Researcher: The target is a cupin domain-containing protein from Gammaproteobacteria: MKQKSMFETFAVLKPNLGVDAVDVSPTLYAELDKHYNKFNQHVLVSAHTFSQDWQVWEKHPAGDEIVMLLSGCCELVIRQASGEETQSLTSIGDFAIVPQNLWHTARTSTATQLLFITPGENTQNCDLDQA

The starting design is a 94-residue minibinder: MKKVDLKKLLKALRKAAEEGSKDMENQDELLAKVDEMLDSFLDFLLEDRKESSPEEFREDVFWSAKNNIVAFFKRNGSPEAYKAVIKALEEELK

Predicted starting complex, target first:
């Protein structure tokens, strides 16, 4: 049996604590929304590579998110009531907890791989100028 | 409420991606991935339309397309293409 990679196959944690493996595809997020009841009470475990700043702020109204560094380095920026908090992820295994419903983005200038554990119901995005 | 014209929508998104990426060194590679995403997305939306009212379908198209576009461009870094495609999506589904 071929071993799965989190970069090619995501894990969906269901409300009953079951786990589905879902292969990455060009329509993955539309399929997750459709097949998991708008992702109500589900958690997505995913991995992504990026090498530049995100072009959006993002927030997860349904719960806290874990963001963990797998390679590279980045700054995770979280918008708080008191202002922006920046957390530097620089060593493999470094992680941050993004609190429920707070706008956040990531900044990097080098190839960076992150693991995300995300309560994805009703995830929202806005342009960097708007949050 | 306007009926969603999927072919017009996807054509507008593809055009926006092309115009927003015209200065990229690897434009051809990006546009090939965009074409693959849009072809798969068309198939998905045609199935979803059978199960939805026209009003429900319009909402589903907007949010499903936006979620996939955001995920795509977070990884395929082209800020101008991302902005152009999101703007085209919003204009087509106003």
């Amino acid at each position: 049996m071929k071993q799965k990679s989190m970069f090619e196959t995501f894990a969906v944690l269901k409300p009953n604590l079951g786990v589905d493996a879902v292969d990455v595809s060009p329509t993955l997020y539309a399929e997750l929304d459709k097949h998991y009841n708008k992702f109500n009470q589900h958690v997505l475990v995913s991995a992504h590579t990026f090498s530049q700043d995100w072009q959006v702020w993002e927030k997860h109204p349904a719960g806290d998110e874990i963001v963990m560094l797998l390679s590279g380095c980045c700054e995770l920026v979280i918008r708080q009531a008191s202002g922006e908090e920046t957390q530097s992820l620089t060593s493999i295994g470094d992680f941050a907890i993004v609190p429920q419903n707070l706008w956040h983005t990531a900044r990097t200038s080098t190839a960076t791989q992150l693991l995300f554990i995300t309560p994805g119901e009703n995830t929202q995005n806005c342009d960097l100028d708007q949050a | 409420m306007k009926k969603v014209d999927l072919k017009k929508l996807l054509k507008a998104l593809r055009k926006a991606a092309e115009e927003g990426s015209k200065d990229m060194e690897n434009q051809d590679e990006l546009l090939a991935k965009v074409d693959e995403m849009l072809d798969s997305f068309l198939d998905f939306l045609l199935e979803d339309r059978k199960e939805s009212s026209p009003e429900e379908f319009r909402e589903d198209v907007f949010w499903s397309a936006k979620n996939n576009i955001v995920a795509f461009f977070k990884r395929n870094g082209s800020p101008e293409a991302y902005k152009a495609v999101i703007k085209a999506l919003e204009e087509e589904l106003k």

How does it sit?

Modeller: Every structure here is computed rather than measured, as is every gain, loss or lack of effect. Binder helix 2 lies against target P26, T27 and the helix that follows them. Binder helix 3 runs from that helix to target strand residues H48, E58 and N125, while helix 4 meets the target loop carrying Q55 and V56.

Researcher: What does E36K/E51L do?

Modeller: Binder E36 rests against target P26, and E51 forms a salt bridge with target K34. Predicted binding is reduced, and the variant has no reliable placement. Losing acidic side chains may matter, but the mutations cannot be judged separately.

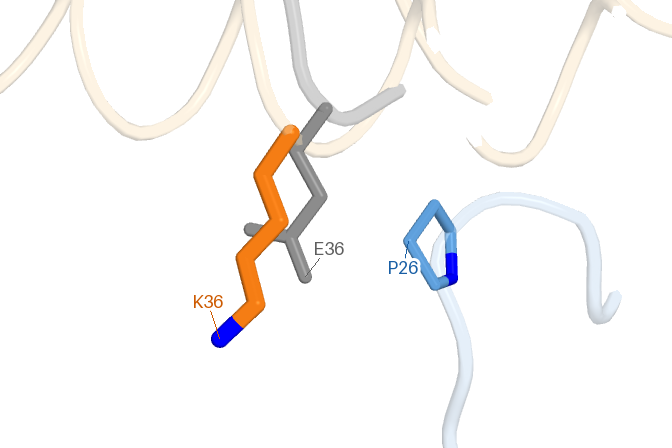
E36K beside target P26, with the old side chain gray, the new one orange and target residues blue. Throughout, dashed lines are the polar contacts of just the one model drawn; the text counts only contacts that most of the models share.

Researcher: And D48E?

Modeller: Binder D48 only grazes target K34. Predicted binding is unchanged. The longer glutamate reaches K34 and makes a salt bridge, apparently worth little, so the parent sequence keeps D48.

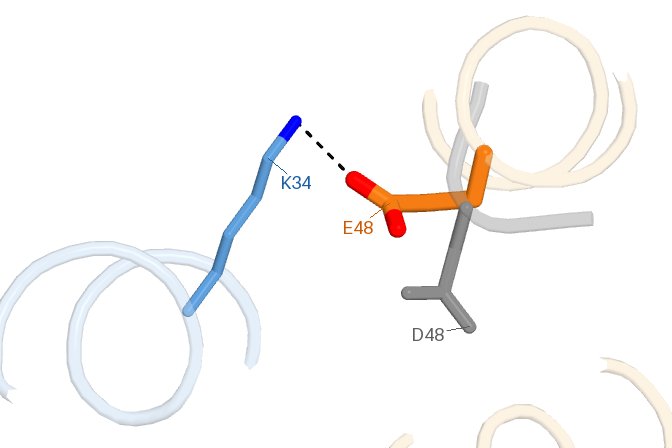
D48E with target K34.

Researcher: What about P79R, in helix 4?

Modeller: Binder P79 sits against target Q55. The variant performs about equally in silico and is not kept. Arginine makes a backbone hydrogen bond to Q55, touches target L128 and pairs with D127 and D129. Contacts with target K34 and A30 disappear elsewhere, possibly offsetting that.

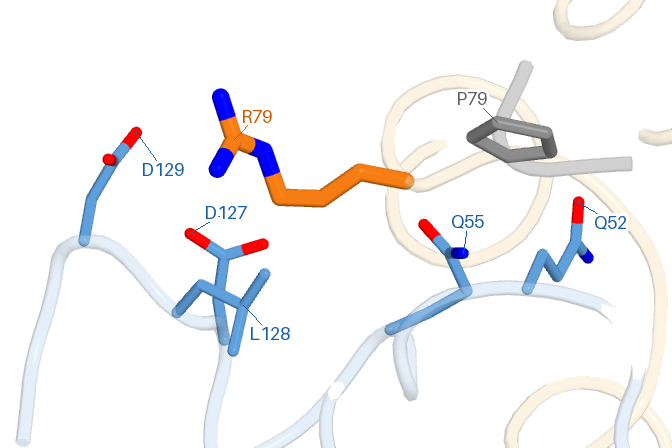
P79R with target Q55, D127, L128 and D129.

Researcher: And the opposite charge, P79E?

Modeller: Replacing the same proline against target Q55, glutamate is predicted to destabilize the complex. No dependable pose emerges, though repulsion from target D127 and D129 is a plausible cause.

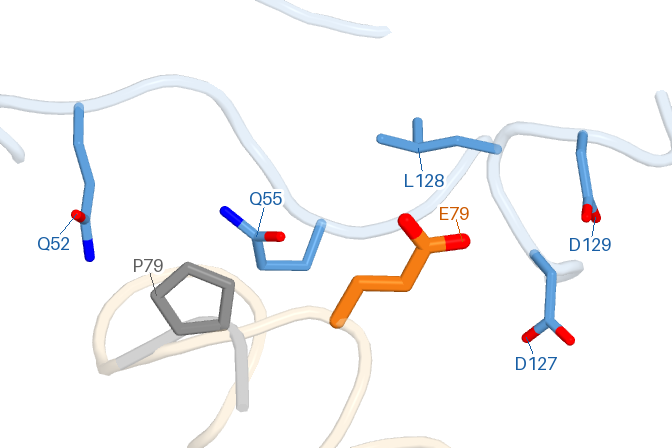
P79E with target Q55, D127 and D129.

Researcher: How does M37L/G77Q fare?

Modeller: Binder M37 contacts target P26, and loop residue G77 brushes target Q52. The variant underperforms in silico, with its binding position uncertain. The loop may need glycine's small size or flexibility, but either mutation could be responsible.

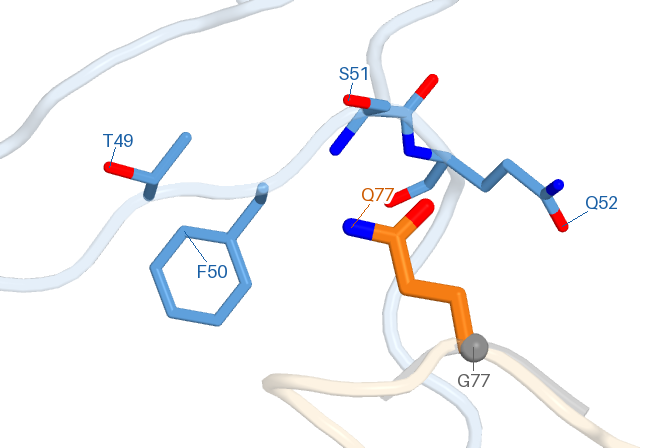
G77Q with target T49, F50, S51 and Q52.

Researcher: What of M37F/K74Y?

Modeller: Besides M37 on target P26, this changes binder K74, which lies against target W54 and pairs with E58. By the model, it is less likely to bind, and no trustworthy pose results. Losing the salt bridge or accommodating the larger rings might be the cost.

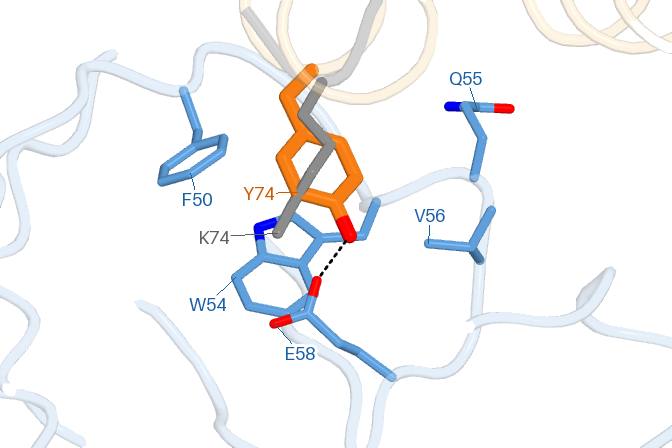
K74Y with target W54, V56 and E58.

Researcher: And N68S, in helix 3?

Modeller: Binder N68 leans on target T27. Predicted binding stays level, so the parent sequence stands. Serine only skims target P26, T27 and A30, and contacts from binder E51 and S64 are lost, suggesting that these and the asparagine's packing are dispensable.

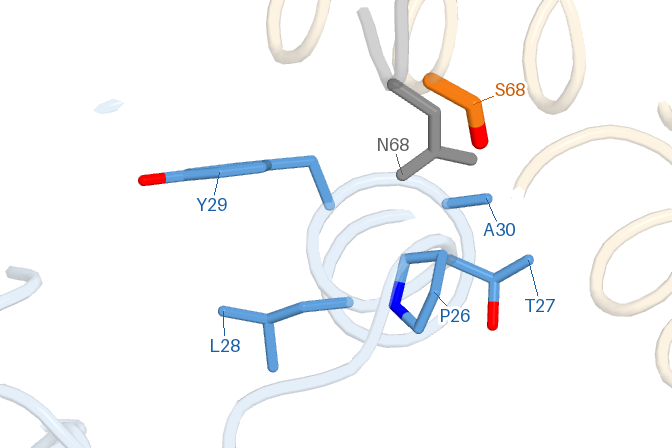
N68S with target P26, T27 and A30.

Researcher: What happens with N68T/P79K?

Modeller: The old residues touch target T27 and Q55, respectively. Predicted binding is greatly improved, and this becomes the parent sequence. T68 makes only glancing contacts, while K79 forms a backbone hydrogen bond to target Q55 and a salt bridge with D129. Binder E51 and D60 lose their salt bridges, and S64 leaves target A30. Lysine plausibly suits the acidic target loop, but neither mutation is isolated. Serine and arginine make similar contacts without benefit, so contacts don't explain the size of the gain.

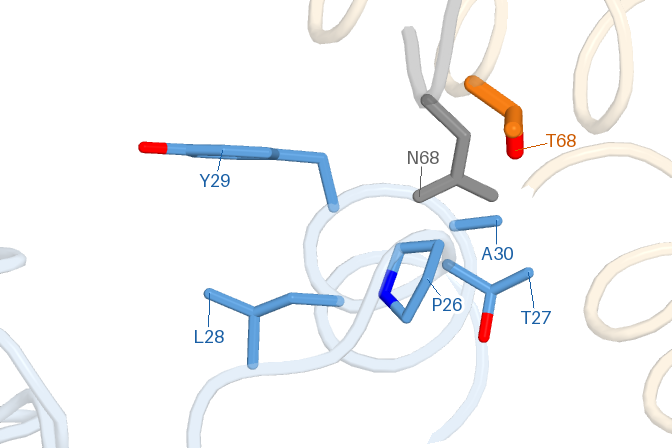
N68T with target P26, T27 and A30.

Researcher: From that parent, what does R75N do?

Modeller: Binder R75 now hydrogen-bonds to target H48 and lies against H48 and F50. The mutation reduces predicted binding. Asparagine keeps F50 and hydrogen-bonds to the target backbone at T49 and S51, but loses H48. It is probably too small to cover this aromatic patch.

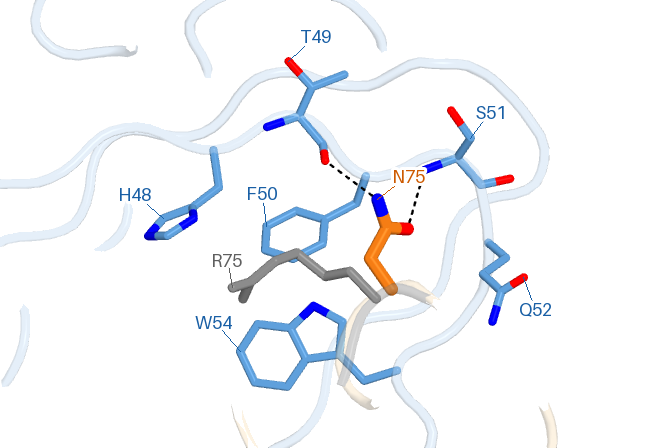
R75N with target H48, T49, F50 and S51.

Researcher: And W63R?

Modeller: Binder W63, in helix 3, has no consistent partner on the target. This mutation is predicted to stabilize the complex and is carried forward. Arginine forms a salt bridge with target D33, which seemingly outweighs the like charge of nearby target K38.

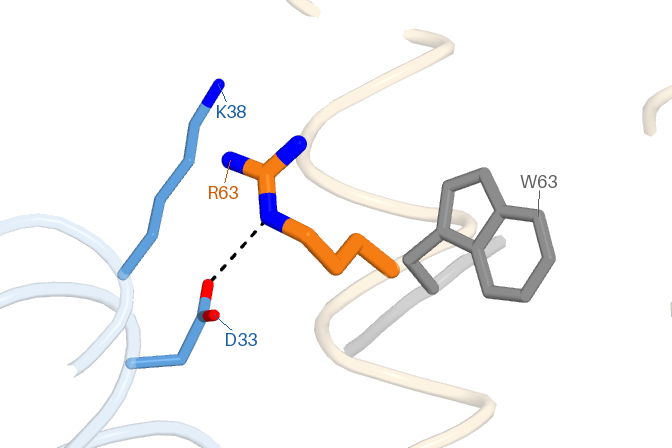
W63R with target D33 and K38.

Researcher: How about V70D?

Modeller: Binder V70 contacts target N125. The variant outperforms its parent in silico and replaces it. Aspartate stays against N125, while binder K66 gains a hydrogen bond to that residue's backbone and K74 settles against target E58. The carboxylate may help position both lysines, each a helical turn away.

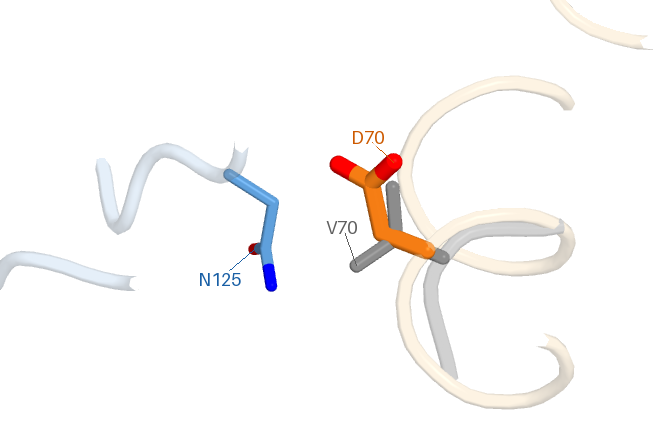
V70D with target N125.

Researcher: What does R49K change?

Modeller: Binder loop residue R49 lies near target K34, another positive charge. There is no appreciable change in predicted binding, and R49 stays. Lysine makes no lasting target contact, so any repulsion relieved is probably minor.

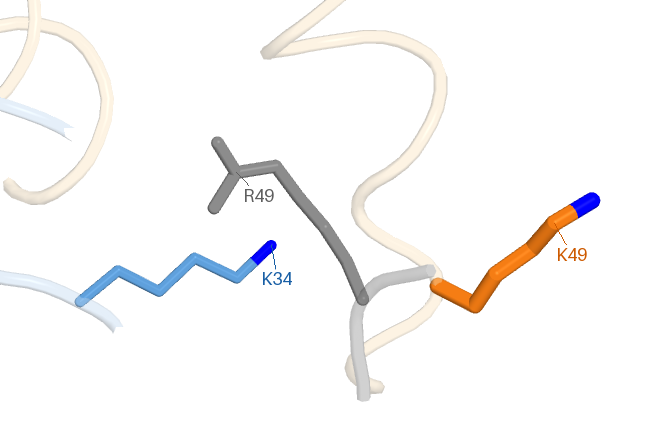
R49K with target K34.

Researcher: And S40Y, in helix 2?

Modeller: Binder S40 touches target P26. The variant is about as likely to bind, by the model, and is not adopted. Tyrosine also reaches target S25, but covering more of this loop appears to add little.

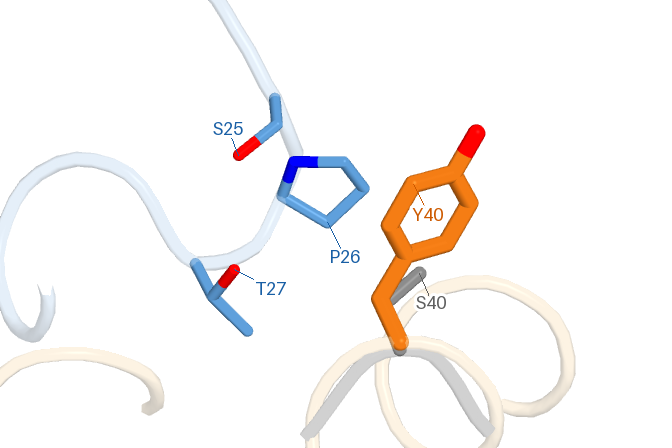
S40Y with target S25, P26 and T27.

Researcher: How does N67I/R75F compare?

Modeller: Binder N67 rests on target Y29, and R75 on target H48 and F50. Predicted binding is improved, and both mutations enter the parent sequence. Isoleucine spans target Y29, A30 and D33. Phenylalanine gives up the hydrogen bond but nestles among target H48, F50 and W54. Broader nonpolar packing is the likely reason, though each mutation's share is unknown.

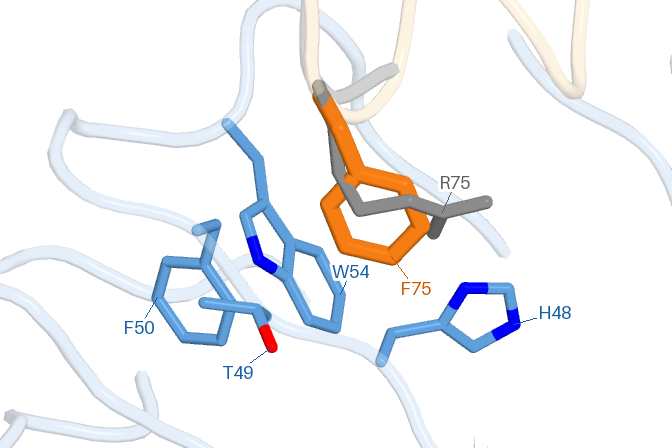
R75F with target H48, F50 and W54.

Researcher: What about E25P?

Modeller: Binder E25 is in a loop with no persistent target contact. The effect is neutral in silico, so E25 remains. Proline doesn't engage the target either. Elsewhere, target K34 trades binder D48 for E47 as its salt-bridge partner and binder R49 comes close, apparently an even exchange.

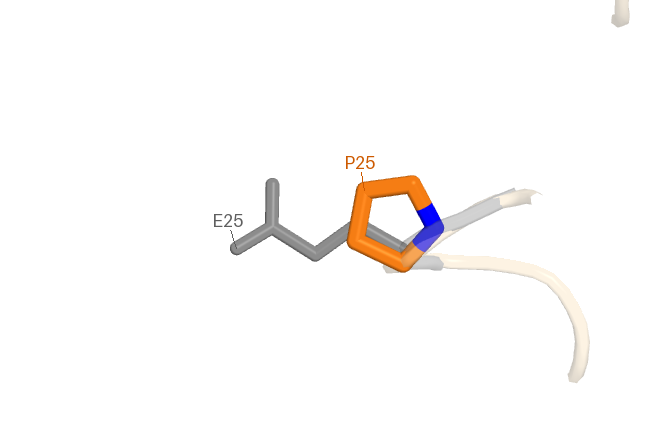
E25P, with no target residue near enough to draw.

Researcher: And I67Y/K74T?

Modeller: Binder I67 covers target Y29, A30 and D33. Binder K74 lies along target W54 and V56, pairs with E58 and shares a backbone hydrogen bond with Q55. Predicted binding is essentially unchanged, and the parent sequence is retained. Tyrosine loses A30. Threonine loses E58 but keeps the other contacts and hydrogen-bonds to target N125, which may compensate. The E58 salt bridge therefore seems replaceable here.

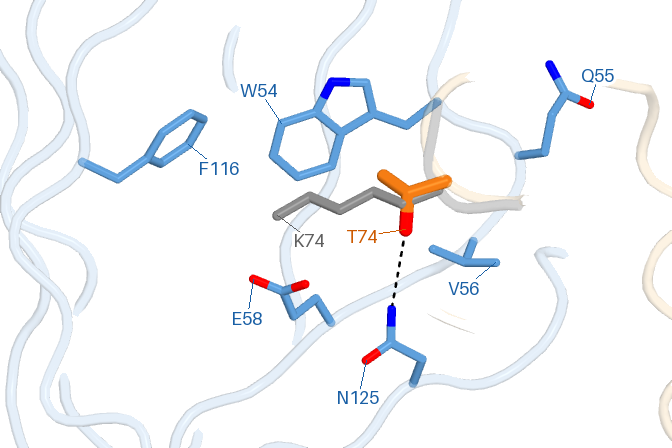
K74T with target W54, Q55, V56, E58 and N125.

Researcher: Which design is best overall?

Modeller: The one carrying W63R/N67I/N68T/V70D/R75F/P79K, which far outperforms the start in silico and has a confidently predicted interface: MKKVDLKKLLKALRKAAEEGSKDMENQDELLAKVDEMLDSFLDFLLEDRKESSPEEFREDVFRSAKITIDAFFKFNGSKEAYKAVIKALEEELK

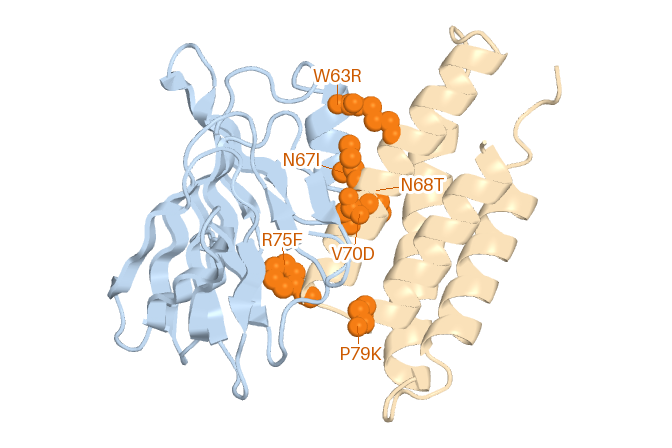
The final complex, target pale blue and binder pale orange, with side chains that differ from the start as orange spheres.

Researcher: So what does this target want from a binder?

Modeller: The predictions favor an interface centered on binder helices 3 and 4, with F41 and F44 of helix 2 resting around target T27. They favor isoleucine at 67 against target Y29 together with phenylalanine at 75 among target H48, F50 and W54. Around that packing they prefer charged side chains: arginine at 63 facing target D33, aspartate at 70 beside target N125, and lysine at 79 facing target D129, accompanied by threonine at 68. Position 74 lies against target W54, as lysine or, alongside Y67, as threonine.

They disfavor glutamate at 79 and a short polar residue such as asparagine at 75, along with the pairs E36K/E51L, M37L/G77Q and M37F/K74Y. Extra bulk at binder position 40 and conservative swaps near target K34 bring no predicted benefit.